Scientist: The target is a DUF6362 domain-containing protein from Rhodobacterales.

Target sequence: MADNWTRAMVADRLDLAADVMRAMPPVRPQGYVSAWPEYLSTFADQVGQEPRMKKPLPSPRMITQADEAMLWLRWVDKDIGQILWARANRKPWKRITWHHGISRATANRRHDYGLAVIVWKLNGRTVPRKRSMAYVIGQTV

Starting minibinder sequence: MEIKLTEEEIREIIREFMANSKSLKMFDHRFKYFLALGALYGNISDEQIEKIKKVYVELREEFEKELKKEEEEKKQ

Here is the predicted structure of the unmutated complex.
């Protein structure tokens, strides 16, 4: 079981997932009357812009890879997963730090940690509960 | 601030994915993004997630049958 996932590869797959979401035809939320408006509003902001160019739809392989990457976000704490997803969608660090109430250094560290946790899991390792973020990050490439 | 969806609301959401998808793969893709984003930004309990998954499995079987039926009718 020698997988060679790196933090950069995970980041690339999350970037792919965000790009695939943006390239897909929008789903209008006309049947939604629930408490989900906040994330649908964020989703609509990402998709509500007019397409800049006529782009081909993502390939089935790209869709499969994007779906897998989205599931990885459930492996990390919600606030860290939100940081990962925000960066995949190219949000500036200034927006992320204000949203989470943290310094840029802390946001960068949590982002690196989130990628590292996913790397550990993809490489078949168990993330230790009692080691520092720096240790977890340092055991990945 | 928990988000609770009734079974009816869950069915409406998933049926919207069915109406806007031309294939099972597209349908599965939309559902996976919806669930993942709901988990990230919504405060949805594990119990609620399992209920959503059960409705999804049920409606997916229905959608697969409808897609097969449409394909057979086009061959006539």

Colleague: The structures and binding effects here may be plausible, but all are computed rather than measured.

Scientist: Binder R30 lies against target V27 and hydrogen-bonds to the backbone of target P25. What's the likely effect of R30->Y?

Colleague: Likely a large gain in binding. Tyrosine keeps both interactions. Binder Y33 also picks up target A66 and D67, while binder K32 loses its salt bridge to D67. A rigid aromatic ring probably suits this nonpolar stretch of target loop better than a flexible, charged chain. This variant becomes the working design.

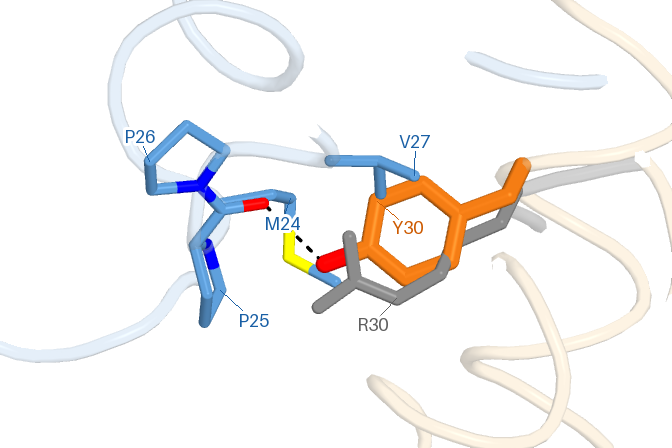
R30->Y beside target P25 and V27, with the old side chain gray, the new one orange and target residues blue. Dashes in these pictures mark polar contacts in a single prediction; the description keeps to bonds found in a majority of the models.

Scientist: Binder K25 meets target P60 and I63 and hydrogen-bonds to T64. Binder Y33 touches target A17, M21, A66, D67 and M70, bonding to A17's backbone, and binder N43 grazes target K78. Is K25->L + Y33->A + N43->Y expected to enhance or reduce affinity?

Colleague: Expected to enhance it, so all three carry forward. L25 keeps P60 and I63, A33 sits against target M21 and F43, and Y43 reaches target Y39. Binder E16 also gains target Q30 and W36. Better nonpolar fit may outweigh the two lost hydrogen bonds, though no single change can take the credit.

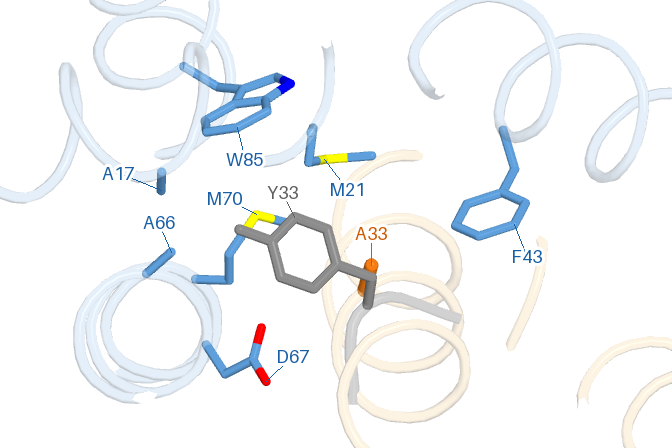
Y33->A among target M21, F43, D67 and M70.

Scientist: Binder L5 and F34 both touch target Y39, and binder E12 touches target V33. After L5->V + E12->K + F34->W, does predicted binding go down?

Colleague: No, it stays level, and the working design stands. V5 and K12 have no lasting hold on the target, and W34 meets target W36 instead. The original contacts at 5 and 12 may be dispensable, or the larger ring may compensate.

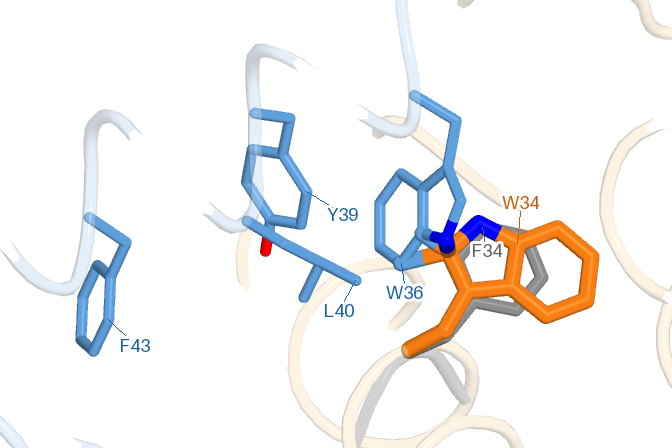
F34->W near target W36, Y39 and L40.

Scientist: Take binder E12 by target V33, binder L25 by target P60 and I63, and binder F34 by target Y39. True or false: with E12->Q + L25->M + F34->M, predicted binding falls below the working design's.

Colleague: True, it is predicted to bind less well, so these are dropped. Q12 only brushes the target, M25 keeps leucine's partners, and M34 touches target W36 and Y39. Binder E16 and N20 lose their hydrogen bonds to the backbone of target Q30 and R28. That looser hold on the loop, or the methionines' flexibility, could be the cost.

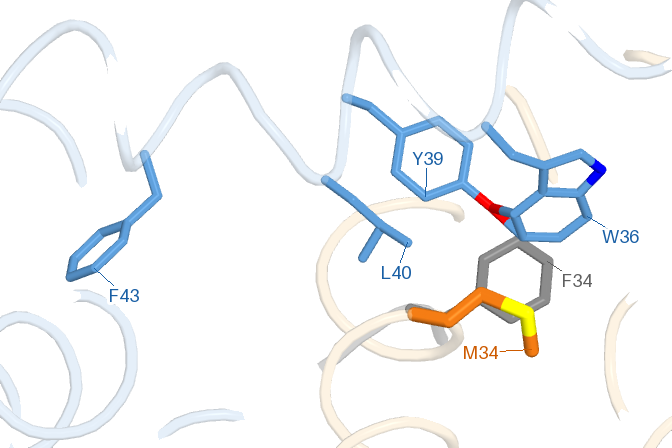
F34->M near target W36, Y39 and F43.

Scientist: Binder E12 contacts target V33, binder Y30 contacts target P25 and V27, and binder I49 rests against target R74. What's the likely effect of E12->D + Y30->K + I49->T?

Colleague: Likely a loss, and none is kept. D12 gains a hydrogen bond to target Y32, but K30 loses the bond to P25 and hardly reaches V27, while T49 scarcely meets R74. Giving up the ring at 30 is a natural suspect, since arginine also fares worse there, but the other changes may contribute.

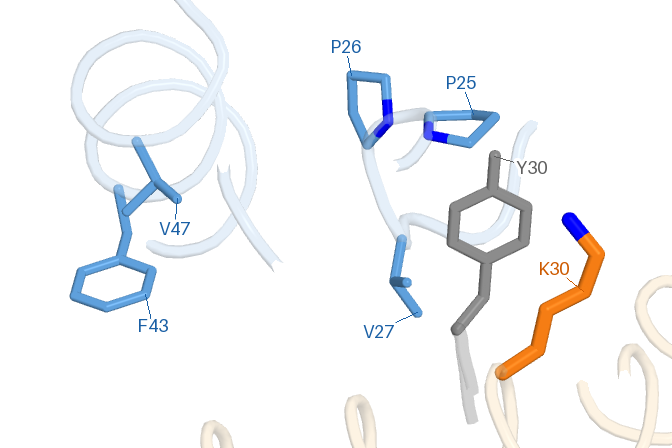
Y30->K beside target P25, P26 and V27.

Scientist: Binder E9 touches target A35. Binder H29 sits against target M24 and I63 and hydrogen-bonds to D67. Binder L40 nestles among target K78, G81, Q82 and W85. Should E9->P + H29->D + L40->Y enhance or reduce affinity?

Colleague: It is expected to reduce it sharply, and the variant is discarded. The complex can't be placed reliably, so there are no new contacts to read. Any of the three could be responsible: proline can disrupt the binder's first helix, aspartate would face negatively charged D67, and tyrosine may be too bulky for leucine's niche.

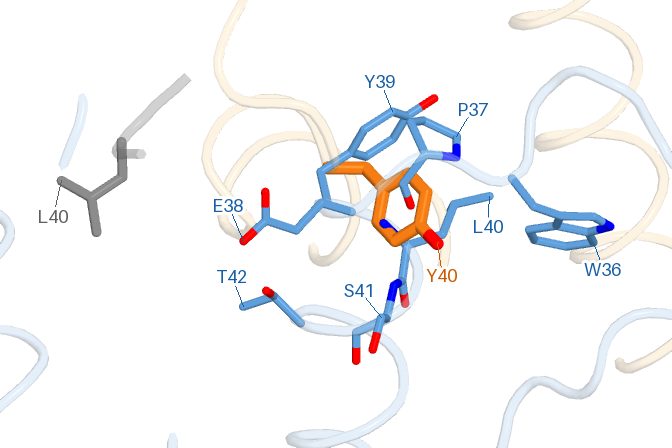
L40->Y with the variant overlaid on the working design's pose, showing target residues W36 through T42.

Scientist: Binder E16 touches target P29, Q30 and W36, and hydrogen-bonds to Q30's backbone. Does E16->S lower predicted binding?

Colleague: No, it holds steady, and the working design keeps glutamate. Serine retains P29 and the hydrogen bond, which suggests that neither length nor negative charge is needed here.

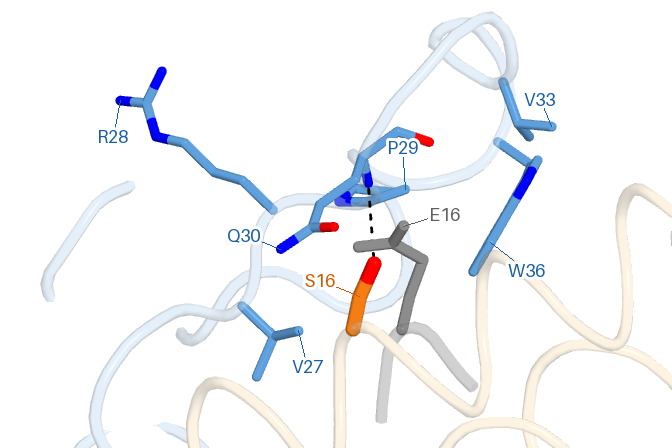
E16->S near target P29, Q30 and W36.

Scientist: Binder I44 sits in a loop, with no consistent target partner. True or false: I44->L is predicted to weaken binding.

Colleague: False, it is predicted to bind just as well, and I44 stays. Leucine reaches target Y39, and binder I3 and L5 meet target W36, but binder E12, E16 and A19 lose contacts with the target's loop. The gains and losses may cancel.

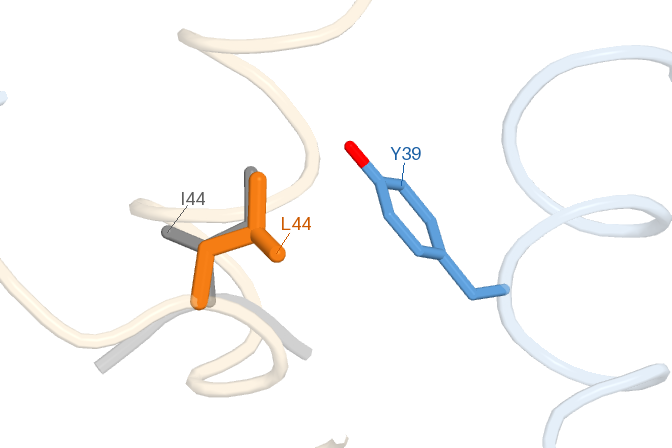
L44 from the I44->L change, shown with the old isoleucine and target Y39.

Scientist: Binder E16 lies by target P29, Q30 and W36, binder F27 has no regular target contact, and binder K32 touches target D67 and L71. What's the likely effect of E16->S + F27->L + K32->T?

Colleague: Likely a gain, making this the working design. S16 and T32 keep their predecessors' partners, and L27 still makes no lasting contact. Binder A39 gains target R74, while binder L37 loses target M70. These contacts don't explain the improvement. Since E16->S alone is neutral, it presumably comes from the other changes or the combination.

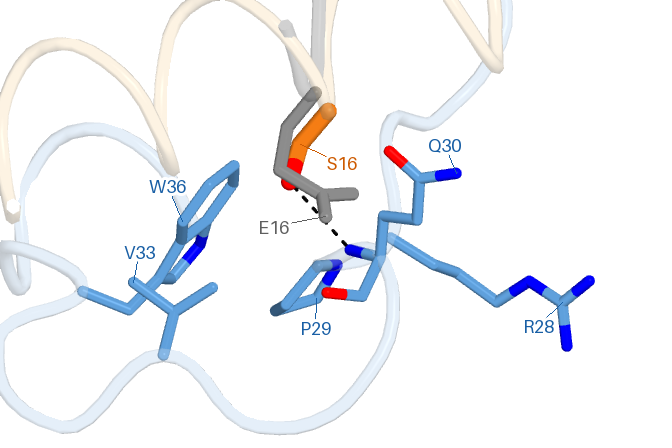
E16->S beside target R28, P29, Q30 and W36.

Scientist: Binder N20 rests against target V27 and hydrogen-bonds to the backbone of target R28. Is N20->D expected to enhance or reduce affinity?

Colleague: Expected to do neither, so N20 remains. Aspartate preserves both interactions, probably because it has a similar shape and can also accept a backbone hydrogen bond. No salt bridge to R28 appears.

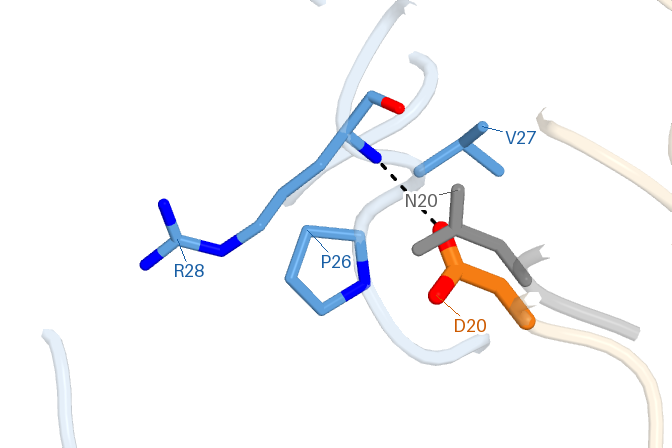
N20->D beside target P26, V27 and R28.

Scientist: Binder L25 touches target P60 and I63. Binder Y30 meets target V27 and F43 and bonds to P25's backbone, and binder Y43 touches target P37 and Y39. After L25->I + Y30->F + Y43->Q, does predicted binding drop?

Colleague: No, it stays about level, and nothing is adopted. I25 keeps both partners, F30 keeps only V27, and Q43 only Y39. Phenylalanine has no hydroxyl for the P25 bond, so the ring may be what matters most at 30, though the accompanying changes could mask a cost.

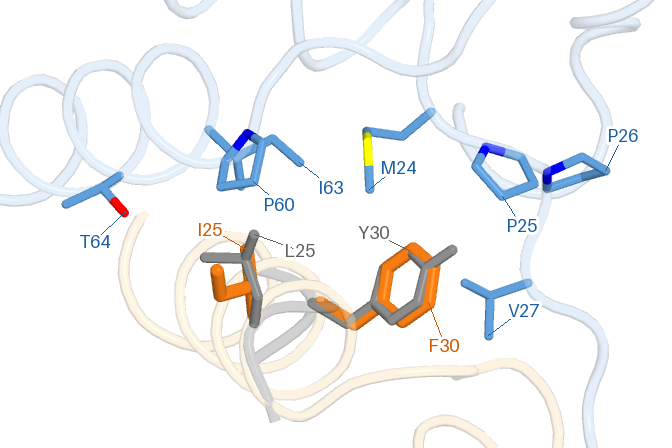
Y30->F and L25->I with target P25, V27, P60 and I63.

Scientist: Binder G38 hydrogen-bonds through its backbone to target Y39. True or false: with G38->K, the binder is predicted to bind less well.

Colleague: False, the prediction is much the same, so glycine stays. Lysine lies along target W36 and P37, but the Y39 bond goes, as does the one from binder S16 to target Q30. There seems to be room for a long side chain, with the new contacts perhaps offsetting those losses.

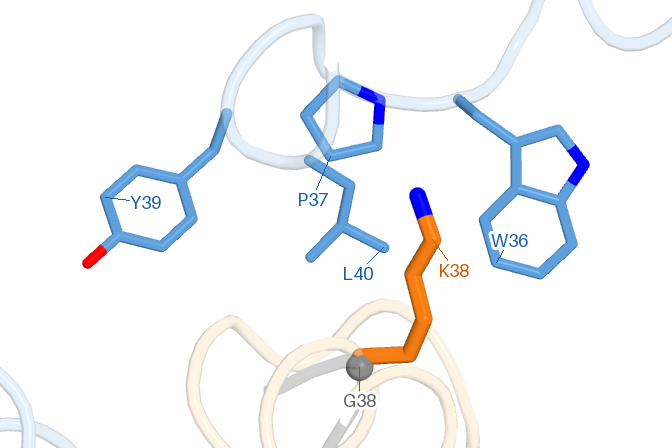
G38->K near target W36, P37 and Y39.

Scientist: Binder E12 touches target V33, binder T32 touches target D67 and L71, and binder A36 touches target M70. What's the likely effect of E12->F + T32->I + A36->V?

Colleague: Likely no real change, and the working design stands. F12 spreads over target P29, Q30 and W36, I32 keeps threonine's partners, and V36 adds target L71, L73 and R74. Extra nonpolar contact seems not to be enough by itself.

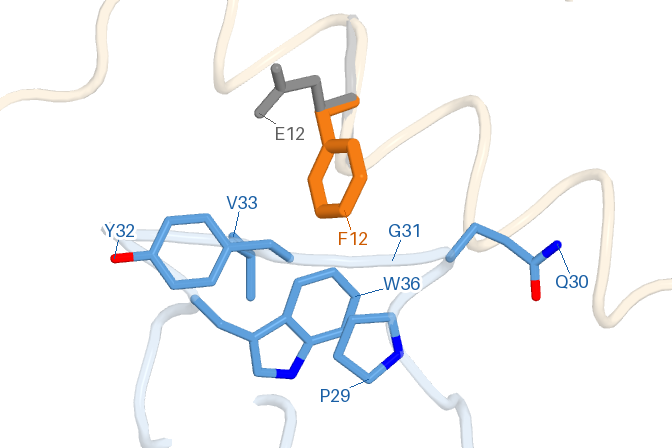
E12->F near target P29, Q30, V33 and W36.

Scientist: Binder E9 lies against target A35. Would E9->I be expected to enhance or reduce affinity?

Colleague: Neither is expected, so it isn't taken up. Isoleucine touches the same alanine. That small contact appears indifferent to whether the side chain is charged or nonpolar.

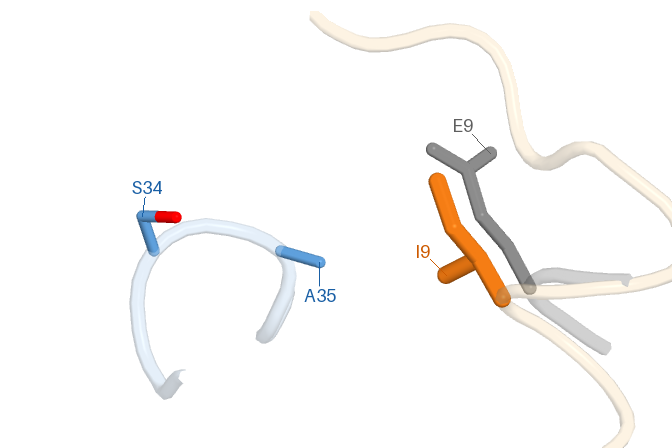
E9->I beside target S34 and A35.

Scientist: Binder Y43 sits against target P37 and Y39. Does predicted binding fall with Y43->F?

Colleague: No, it is about unchanged, and tyrosine is retained. The ring moves over to target E38 and T42. Glutamine is also tolerated in an earlier variant, so this loop position probably doesn't depend on one exact fit.

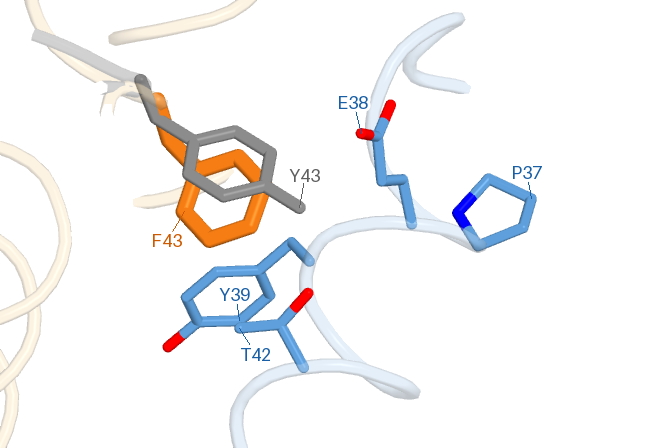
Y43->F among target P37, E38, Y39 and T42.

Scientist: Binder A33 touches target F43 and M70, and binder L37 touches target M21, Y39 and W85. Binder L40 meets target K78, G81, Q82 and W85, with a backbone hydrogen bond to Q82. True or false: A33->I + L37->F + L40->G weakens predicted binding.

Colleague: True, it is predicted to bind less well and is set aside. I33 meets target M21 and M70, and F37 meets target Y39, M70, L73 and W85. G40 only skims the surface, losing the Q82 bond and W85. Emptying leucine's niche is a plausible cause, though added bulk at 33 and 37 could also disturb the fit.

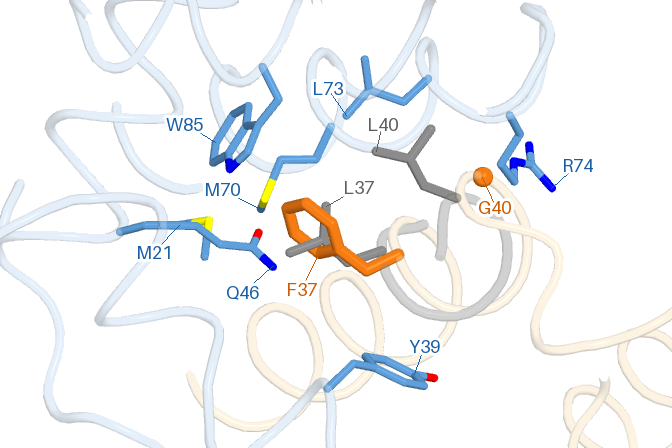
L37->F + L40->G with target M21, Y39, M70, L73 and W85.

Scientist: Which design comes out best overall?

Colleague: The working design, carrying E16->S + K25->L + F27->L + R30->Y + K32->T + Y33->A + N43->Y. It is predicted to bind far better than the start, with a confidently modelled interface.

Final sequence: MEIKLTEEEIREIIRSFMANSKSLLMLDHYFTAFLALGALYGYISDEQIEKIKKVYVELREEFEKELKKEEEEKKQ

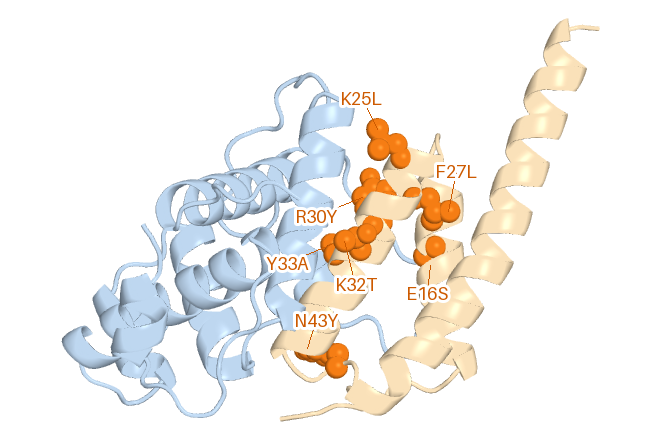
The whole final complex, with the target pale blue, the binder pale orange and side chains that differ from the start as orange spheres.

Scientist: What does this target want from a binder?

Colleague: The predictions favor a largely nonpolar face on the binder's second helix. The clearest preference is an aromatic ring at 30, beside target P25 and V27. Evidence from combined changes supports a branched nonpolar residue at 25 against target P60 and I63, alanine at 33 by target F43 and M70, and leucines at 37 and 40 around target W85. Binder H29 supplies a hydrogen bond to target D67.

On the first helix, binder I13 and F17 cover target W36, though neither is varied, and small polar residues at 16 and 20 suffice to bond to the backbone of target Q30 and R28. Binder positions 38, 43 and 44 look tolerant.

The predictions argue against a long, positively charged chain at 30. With less certainty, because these come in groups, they disfavor proline at 9, aspartate at 29, methionines at 25 and 34, and either glycine or tyrosine at 40. Extra nonpolar contact alone brings no reliable gain in predicted binding.